# Reshaping a Minibinder's Interface with a Ferredoxin

The target was the 4Fe-4S ferredoxin from Chlorobaculum.

Target sequence: MNDKNQRRKRRLTVPRAEIAWYPVIDAELCNSCLSCYNYCPKDVFASAKAEEGLRRRPKMEVANPYRCIVLCSACEQECAAGAISFPSPEEFEQFVEYLD

Starting binder: QEELIILKKMLRRMREILEANGNKLYLMVAAALESDSPEELKKTMEEVIDLLEASGNMTPEMRRHIMMMEKFLEFYPDEFENQ

Predicted complex (target, then binder):
């Protein structure tokens, strides 16, 4: 059942590239399992392509940090190795404005 | 377009989660995935979320995925790429 008010819409108060909200991967913990890559619909993550001559899978990297949705941290729990962290959301709420 | 690709990716994952948990709402999601209408896909997202919240039958995995879908449903239409 829809609630009596429609969902509030949001927009950013500044351009996305000015907002430092994105995941950080601890390379010491990352095991290259691809869970974050497969989960994220915004293609924030990539496995770095093997450099020519490299024989092992490189660690996951945050290839497109500004495609991450501001205040989204859903991928943190998808990382079983605990390698993903995010900034404090309270510092970023100022960048999101809700409209009617 | 990118919006349609993203919506379908999220709904395919929701279908998988629902089906793995024996929740028959996966059938509603599967039917919606046959559409190429972003409006129909978003409406199905809203309906699935509302029904799951009303039932109280949510796993932690469902709740996390719902939170992500909610953020996409909050996007102001002409600013989809700036979120």
């Amino acid at each position: 059942m829809n609630d009596k008010n429609q969902r509030r819409k949001r927009r950013l108060t500044v351009p996305r590239a000015e907002i430092a909200w994105y995941p950080v991967i601890d390379a010491e913990l990352c095991n290259s399992c691809l869970s974050c890559y497969n989960y994220c619909p915004k293609d924030v993550f990539a496995s770095a392509k093997a450099e020519e001559g490299l024989r092992r899978r490189p660690k996951m990297e945050v290839a497109n940090p500004y495609r991450c949705i501001v205040l989204c941290s859903a991928c943190e729990q998808e990382c079983a190795a605990g390698a993903i962290s995010f900034p404090s959301p309270e510092e970023f709420e100022q960048f999101v404005e809700y409209l009617d | 377009q990118e919006e349609l690709i993203i919506l379908k990716k999220m709904l395919r994952r929701m279908r998988e989660i629902l089906e793995a948990n024996g929740n028959k709402l996966y059938l509603m999601v599967a039917a919606a995935l046959e559409s190429d209408s972003p409006e129909e896909l978003k409406k199905t997202m809203e309906e699935v979320i509302d029904l799951l919240e009303a039932s109280g039958n949510m796993t932690p995995e469902m709740r996390r995925h719902i939170m992500m879908m909610e953020k996409f449903l909050e996007f102001y239409p002409d600013e989809f790429e700036n979120q």

All structures and binding effects here were computed rather than measured, so experiments might show something different.

## Helices 1 and 4 against the target's loops

The first variant carried E74Q in binder helix 4, where the glutamate shared a backbone hydrogen bond with target R10, lay against it and hydrogen-bonded to target Y98. Compared with the starting design, the substitution produced tighter predicted binding, and this variant became the incumbent, the design to beat and build on. Glutamine kept the R10 contacts but lost Y98, while binder K9 gained a hydrogen bond to the backbone of target N38. These contacts did not clearly explain the gain.

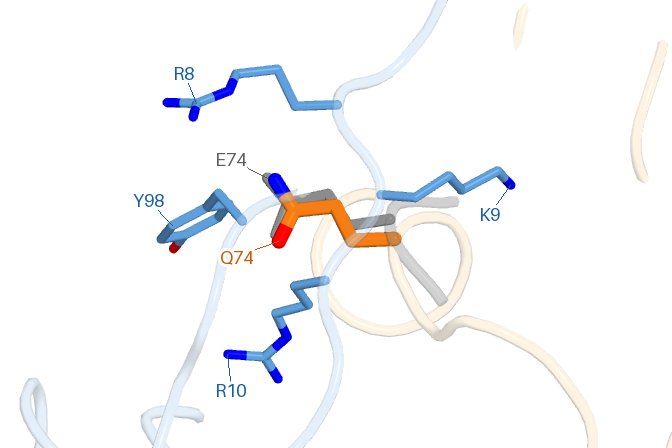
E74Q near target R10 and Y98, with the old side chain in gray, the new one in orange and target residues in blue. These views use one predicted model apiece and draw its polar contacts as dashes; the text follows the consensus of the predictions, so the two can differ.

I6V shortened a helix 1 side chain that rested on target P41. This binder was predicted to underperform the incumbent. Valine touched target P41 and K42, while binder K9 traded some contact with target N38 and C40 for a salt bridge to target D43. The smaller side chain may have seated the helix less favorably.

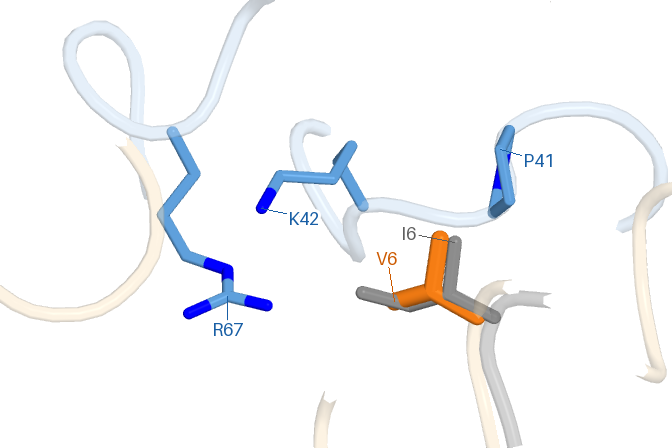
I6V beside target P41, K42 and R67.

K71L replaced a helix 4 lysine lying against the target's L71 and C72. Following the substitution, the modelled complex was far more stable, and the variant became the incumbent. Leucine kept the same partners, and binder D78 gained contact with target R11. Leucine probably covered this nonpolar patch without the cost of stripping water from a charge.

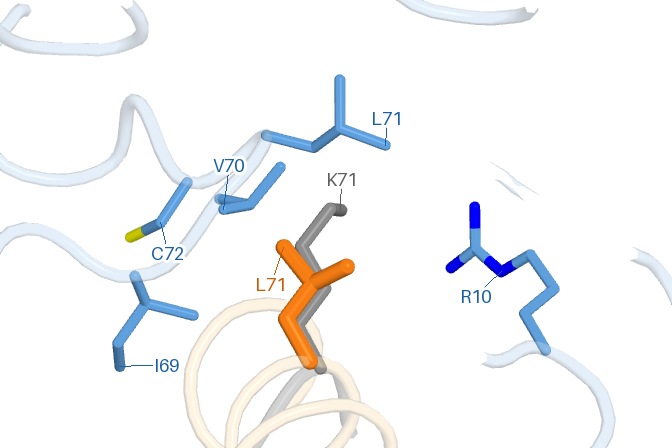
Binder K71L against target I69, V70, L71 and C72.

E2M/R13L/I49V changed two helix 1 residues: E2, salt-bridged to target R67, and R13, which paired with target E78 and lay on target Y39. I49, in helix 3, only grazed target R7. Relative to the incumbent, the combination produced much looser predicted binding. Binder L13 still touched Y39, but M2 and V49 had no lasting partners. Losing the salt bridges without replacement was a plausible cause.

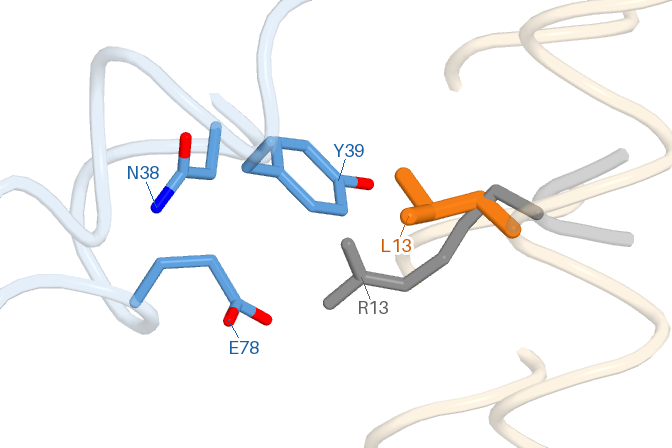
R13L near target N38, Y39 and E78.

N21E added a charge at a helix 1 position with no persistent target contact. The binder roughly matched the incumbent in predicted affinity, and the substitution was not kept. Glutamate found no partner either, which probably explained the indifference.

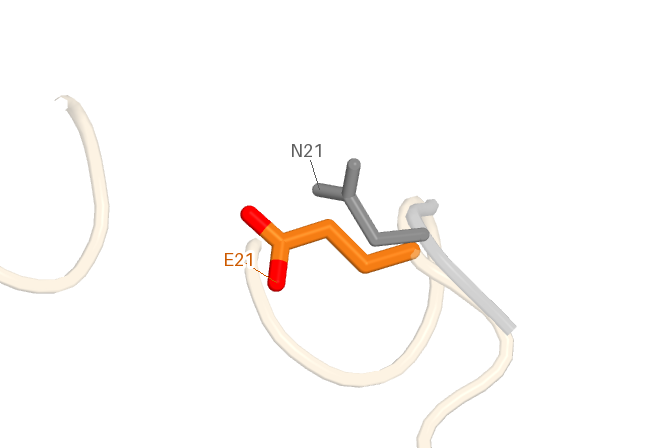
N21E, with no target residue close enough to draw.

## The nonpolar patch and its charged rim

R13P/E46Q/R64I altered the binder's contacts with target Y39 and E78 (from R13), R7 (from E46 in helix 3) and Q77 (from R64 in helix 4). The resulting complex was predicted to be far less stable. No reliable binding arrangement emerged, so new contacts could not be read. Proline, which lacks the backbone hydrogen a helix uses, may have distorted helix 1, though its effect was not isolated.

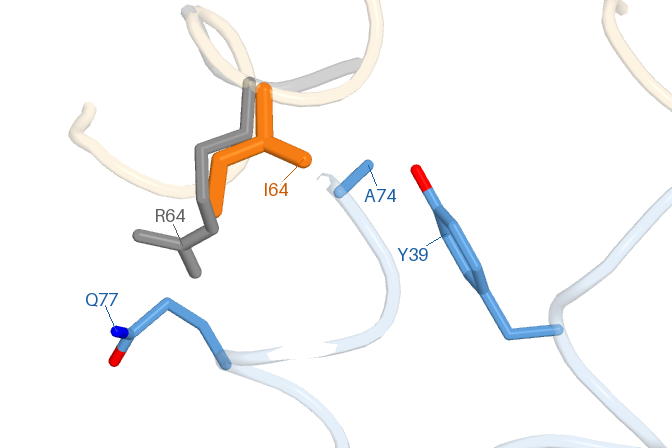
R64I near target Y39, A74 and Q77, with the variant laid onto the earlier design's pose.

E70M/F72R/P77M replaced binder E70, salt-bridged to target R7; F72, resting on target I69; and P77, a loop residue without a regular partner. Against the incumbent, these substitutions gave much weaker computed binding. The binder could not be placed with confidence. Losing an ion pair and putting a charge against a nonpolar residue could both have contributed.

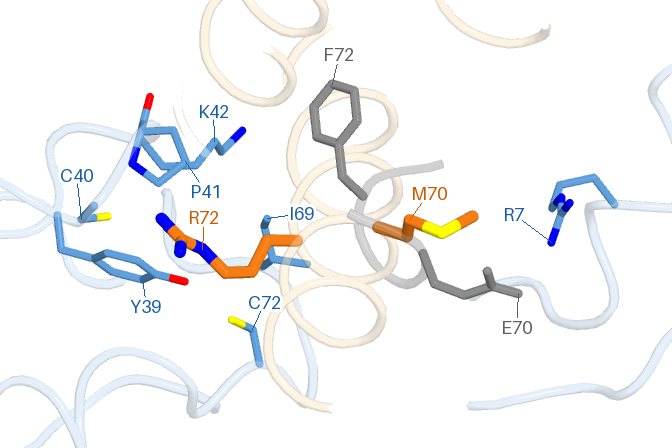
F72R and E70M near target I69 and R7, with the variant overlaid on the earlier design's pose.

L71E put an acid where the binder's leucine met target L71 and C72. This binder was predicted to fall far short of the incumbent. Its position on the target was uncertain, but the result supported the idea that this patch disfavored charge of either sign.

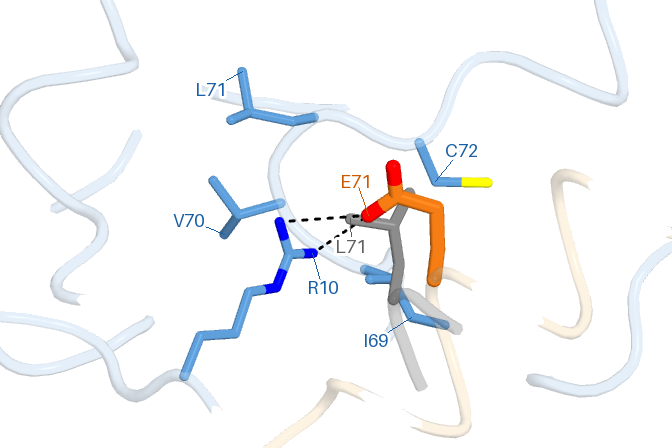
Binder L71E beside target I69, L71 and C72.

R13H/E46D/R64L revisited binder R13 (at target Y39 and E78), E46 (at target R7) and R64 (at target Q77). Following these substitutions, the modelled complex was less stable. Binder H13 kept Y39 but lost E78, D46 formed a salt bridge and a backbone hydrogen bond with R7, and L64 touched target A74 as well as Q77. Giving up the pairing with target E78 may have outweighed the added contacts.

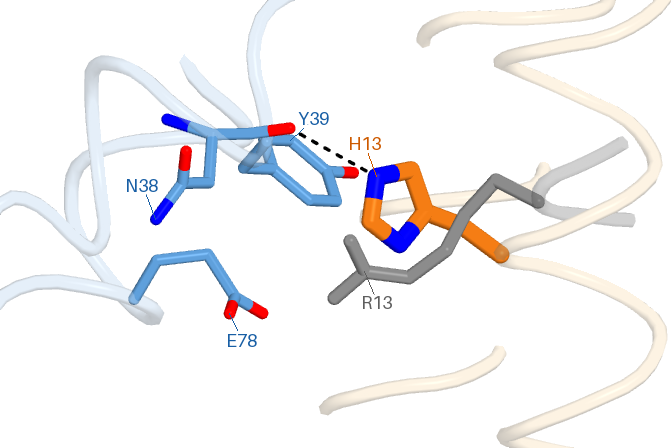
R13H near target N38, Y39 and E78.

R13I/L71F/F75P changed the same binder arginine along with L71, on target L71 and C72, and F75, which nestled against target R10, R11, L12 and V96. Compared with the incumbent, it produced far looser predicted binding. No dependable placement was found. Proline may have disturbed the end of helix 4 while removing a broad aromatic contact, but the other substitutions could also have mattered.

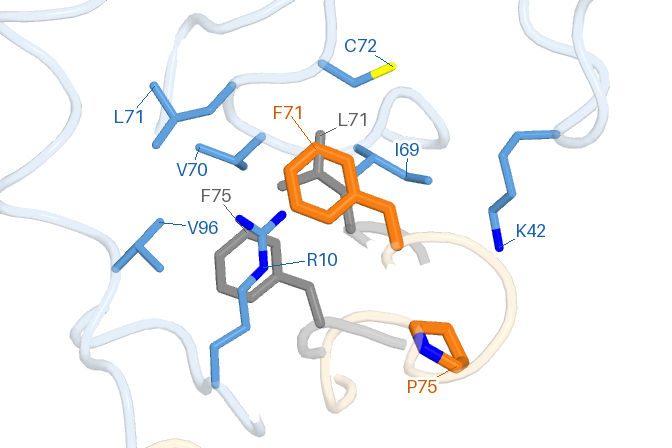
Binder L71F and F75P among target R10, I69, L71, C72 and V96.

R64D/L73F/P77A reversed the charge of the binder residue lying on target Q77 and changed two that then had no consistent target contact. The binder was predicted to underperform the incumbent by a wide margin. Its D64 still touched Q77, F73 found no partner, and A77 only brushed target K9. An acid in the neighborhood of target E78 may have been unfavorable, although the contacts showed no clear cause.

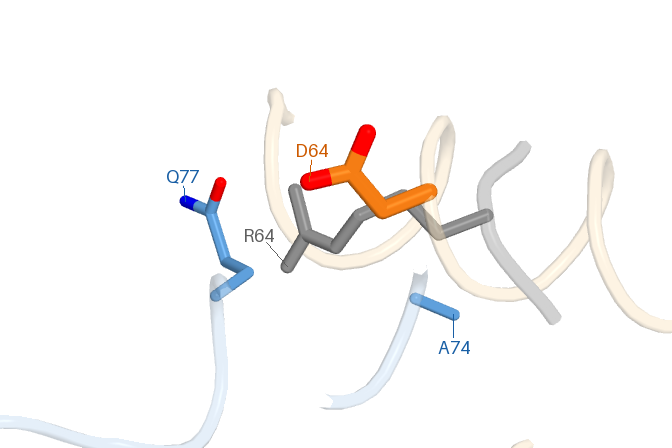
R64D beside target A74 and Q77.

L71P exchanged only the binder leucine that covered target L71 and C72. With it, the computed complex was far less stable. The binding geometry was unresolved; proline probably disrupted helix 4 as well as removing leucine's nonpolar reach.

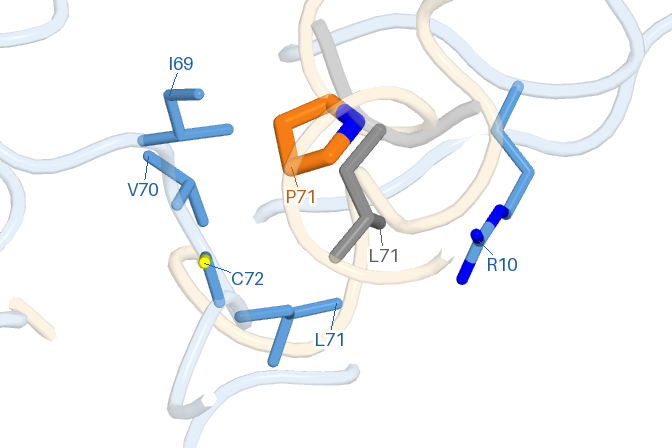
Binder L71P near target L71 and C72, with the variant superimposed on the earlier design's pose.

## Around target Y39 and P41

K9F/H65G/N82I replaced binder K9, which lay on target P41 and paired with target D43; H65, which rested on and hydrogen-bonded to target Y39; and N82, a loop residue skimming target L12 and P15. The set produced much looser predicted binding than the incumbent's. No trustworthy arrangement emerged. Phenylalanine could not form lysine's salt bridge, and glycine removed a side chain from helix 4, so either might have been costly.

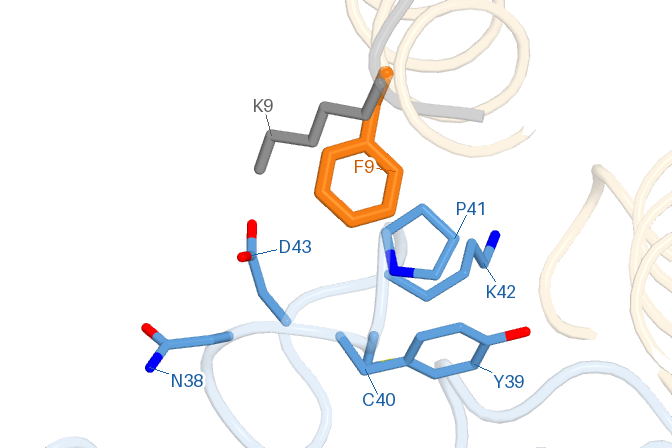
Binder K9F near target N38, P41 and D43, with the variant laid onto the earlier design's pose.

R13W/E61K/E81H changed binder R13, the partner of target Y39 and E78; E61, a helix 4 acid close to that same acidic E78; and E81, a loop residue with no settled contact. This binder was predicted to outbind the incumbent and took its place. Its W13 lay on Y39 and hydrogen-bonded to the backbone of target N38, K61 formed a salt bridge with E78, and H81 remained unengaged.

The charge reversal plausibly turned repulsion into attraction and took over the arginine's ionic role, freeing position 13 for an aromatic ring. Earlier replacements of R13 had supplied no such substitute. Still, no variant separated the contributions of these substitutions.

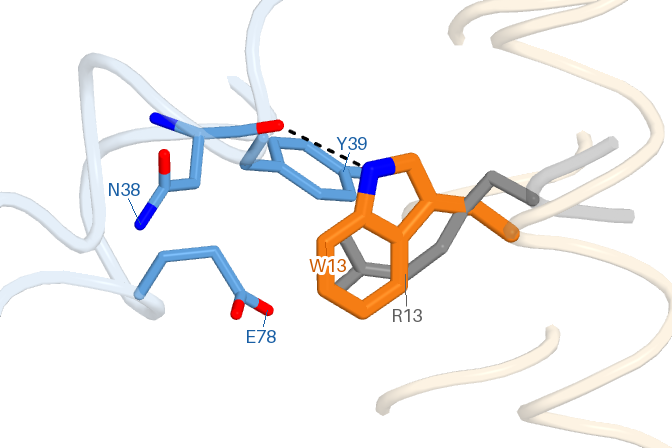
R13W beside target N38, Y39 and E78.

M68K/L73M/F80G altered binder M68, seated among target Y39, P41, C72 and A74; L73, now touching target R7 and making a backbone hydrogen bond to target K9; and F80, a loop residue without a stable partner. After these changes, the complex was predicted to be far less stable. The binder had no convincing placement. Burying a charge in methionine's largely nonpolar site was a likely, though unisolated, cause.

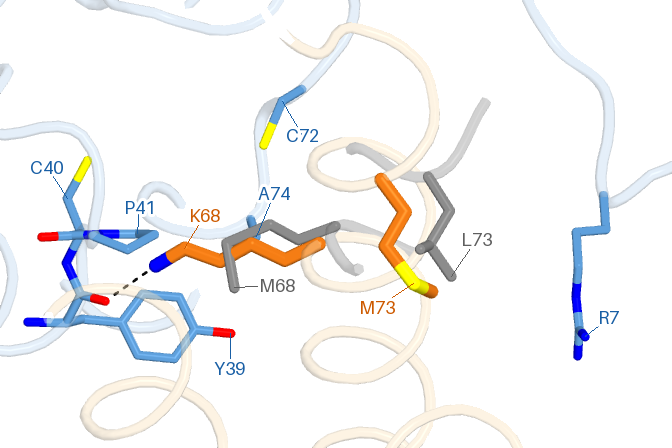
M68K and L73M with target R7, Y39, P41, C72 and A74.

K9I/D50A/L73D changed that same L73, along with binder D50, salt-bridged to target R7, and binder K9, which lay against target C40 and P41 and hydrogen-bonded to the target backbone at N38 and C40. Next to the incumbent, it gave much weaker modelled binding. Its contacts could not be assigned reliably. Neither isoleucine nor alanine could reproduce the old polar side-chain interactions, which may have accounted for part of the loss.

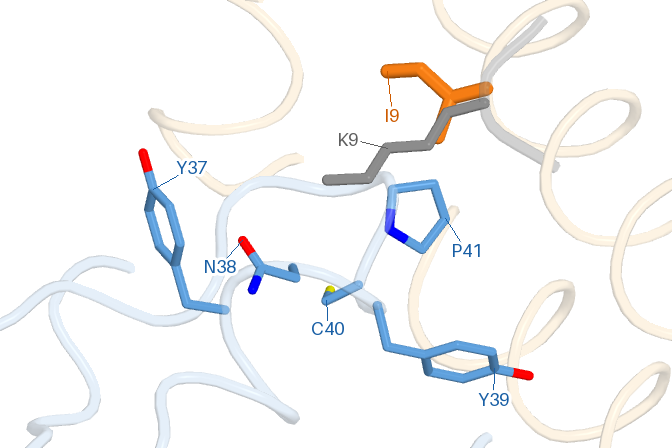
Binder K9I near target N38, C40 and P41, with the variant overlaid on the earlier design's pose.

## Side chains facing target L71, V96 and K42

L71K restored the binder's original lysine in place of the leucine on target L71 and C72. This binder fell far behind the incumbent in predicted affinity. Lysine touched the same residues, while binder K42 came near the like-charged target K9. The reversal reinforced the inference that nonpolar character mattered here, even when the partners stayed the same.

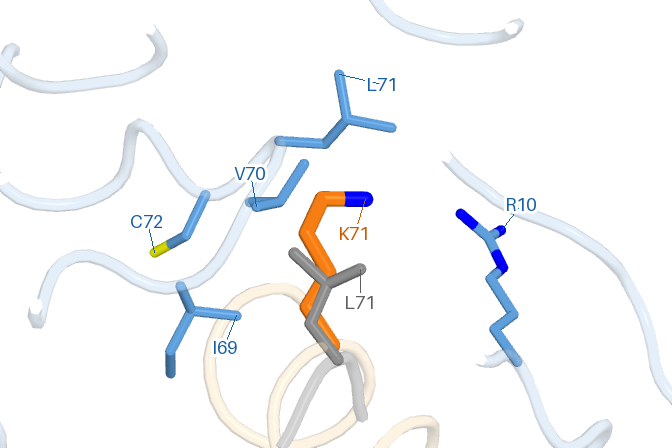
Binder L71K against target I69, V70, L71 and C72.

K61L/R64K/F75L changed the helix 4 residues that met target E78 (K61), Q77 (R64), and R10, R11, L12, I69 and V96 (F75). Following these substitutions, the predicted complex was less stable. Binder L61 only grazed Q77 and E78, K64 kept Q77 and hydrogen-bonded to target S73, and L75 retained just R10 and R11. The missing salt bridge and the reduced coverage probably shared responsibility.

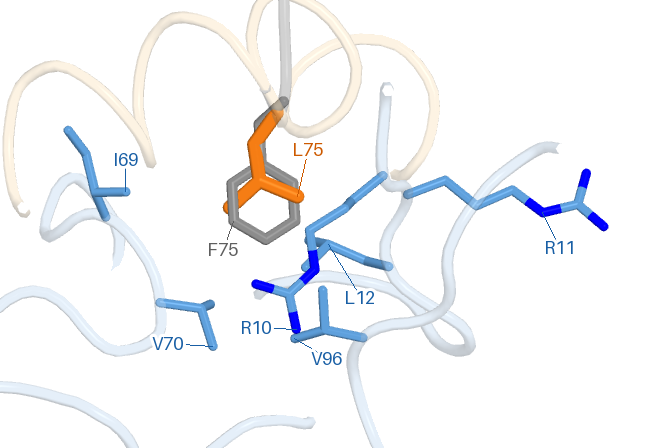
F75L among target R10, R11, L12, I69 and V96.

I6Q placed an amide where the binder's isoleucine leaned on target P41 and K42. Compared with the incumbent, it produced far looser predicted binding. Glutamine hydrogen-bonded to target K42 but no longer covered P41. That bond apparently could not repay the loss of nonpolar packing against the proline ring.

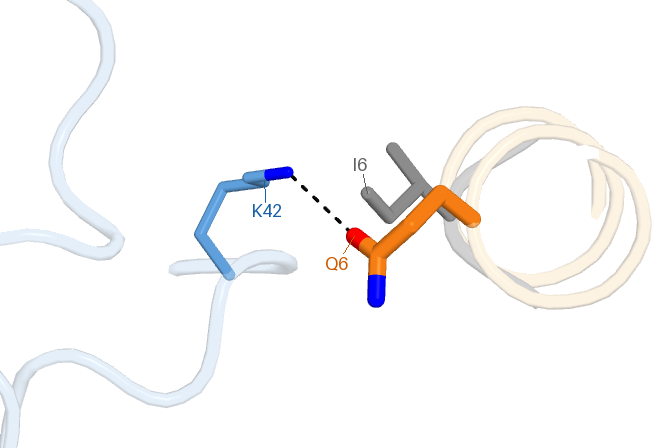
I6Q beside target K42, with the old binder laid onto the new pose.

## The interface as a whole

The best design carried R13W/E61K/K71L/E74Q/E81H. It was predicted to bind far more tightly than the starting design, and its interface was modelled with confidence.

Final binder: QEELIILKKMLRWMREILEANGNKLYLMVAAALESDSPEELKKTMEEVIDLLEASGNMTPKMRRHIMMMELFLQFYPDEFHNQ

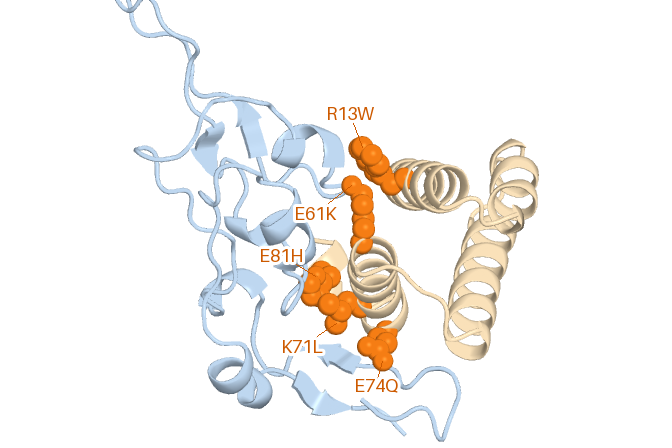
The final complex, with the target in pale blue, the binder in pale orange and side chains that differ from the start as orange spheres.

The predictions favored a nonpolar center built from binder helices 1 and 4. Single substitutions gave the firmest evidence: leucine at position 71 against target L71 and C72, isoleucine at 6 against target P41, and glutamine over glutamate at 74 beside target R10. Contacts and combined substitutions also supported methionine at 68, between target Y39 and C72, and phenylalanines at 72 and 75, covering target I69 and, from 75, target R10 to L12 and V96.

Around that center, with less certainty about each residue, the predictions favored complementary partners: binder K9 for the target backbone at N38 and C40, binder W13 and H65 for target Y39, and a positive charge such as binder K61 for target E78. Acids at binder positions 46, 50 and 70 met target R7, and another at 2 met target R67.

The predictions disfavored charge or proline at binder position 71 and a smaller or polar residue at 6. They also went against combinations that put proline in a helix, charged positions 68 or 72, or gave up salt bridges without replacement.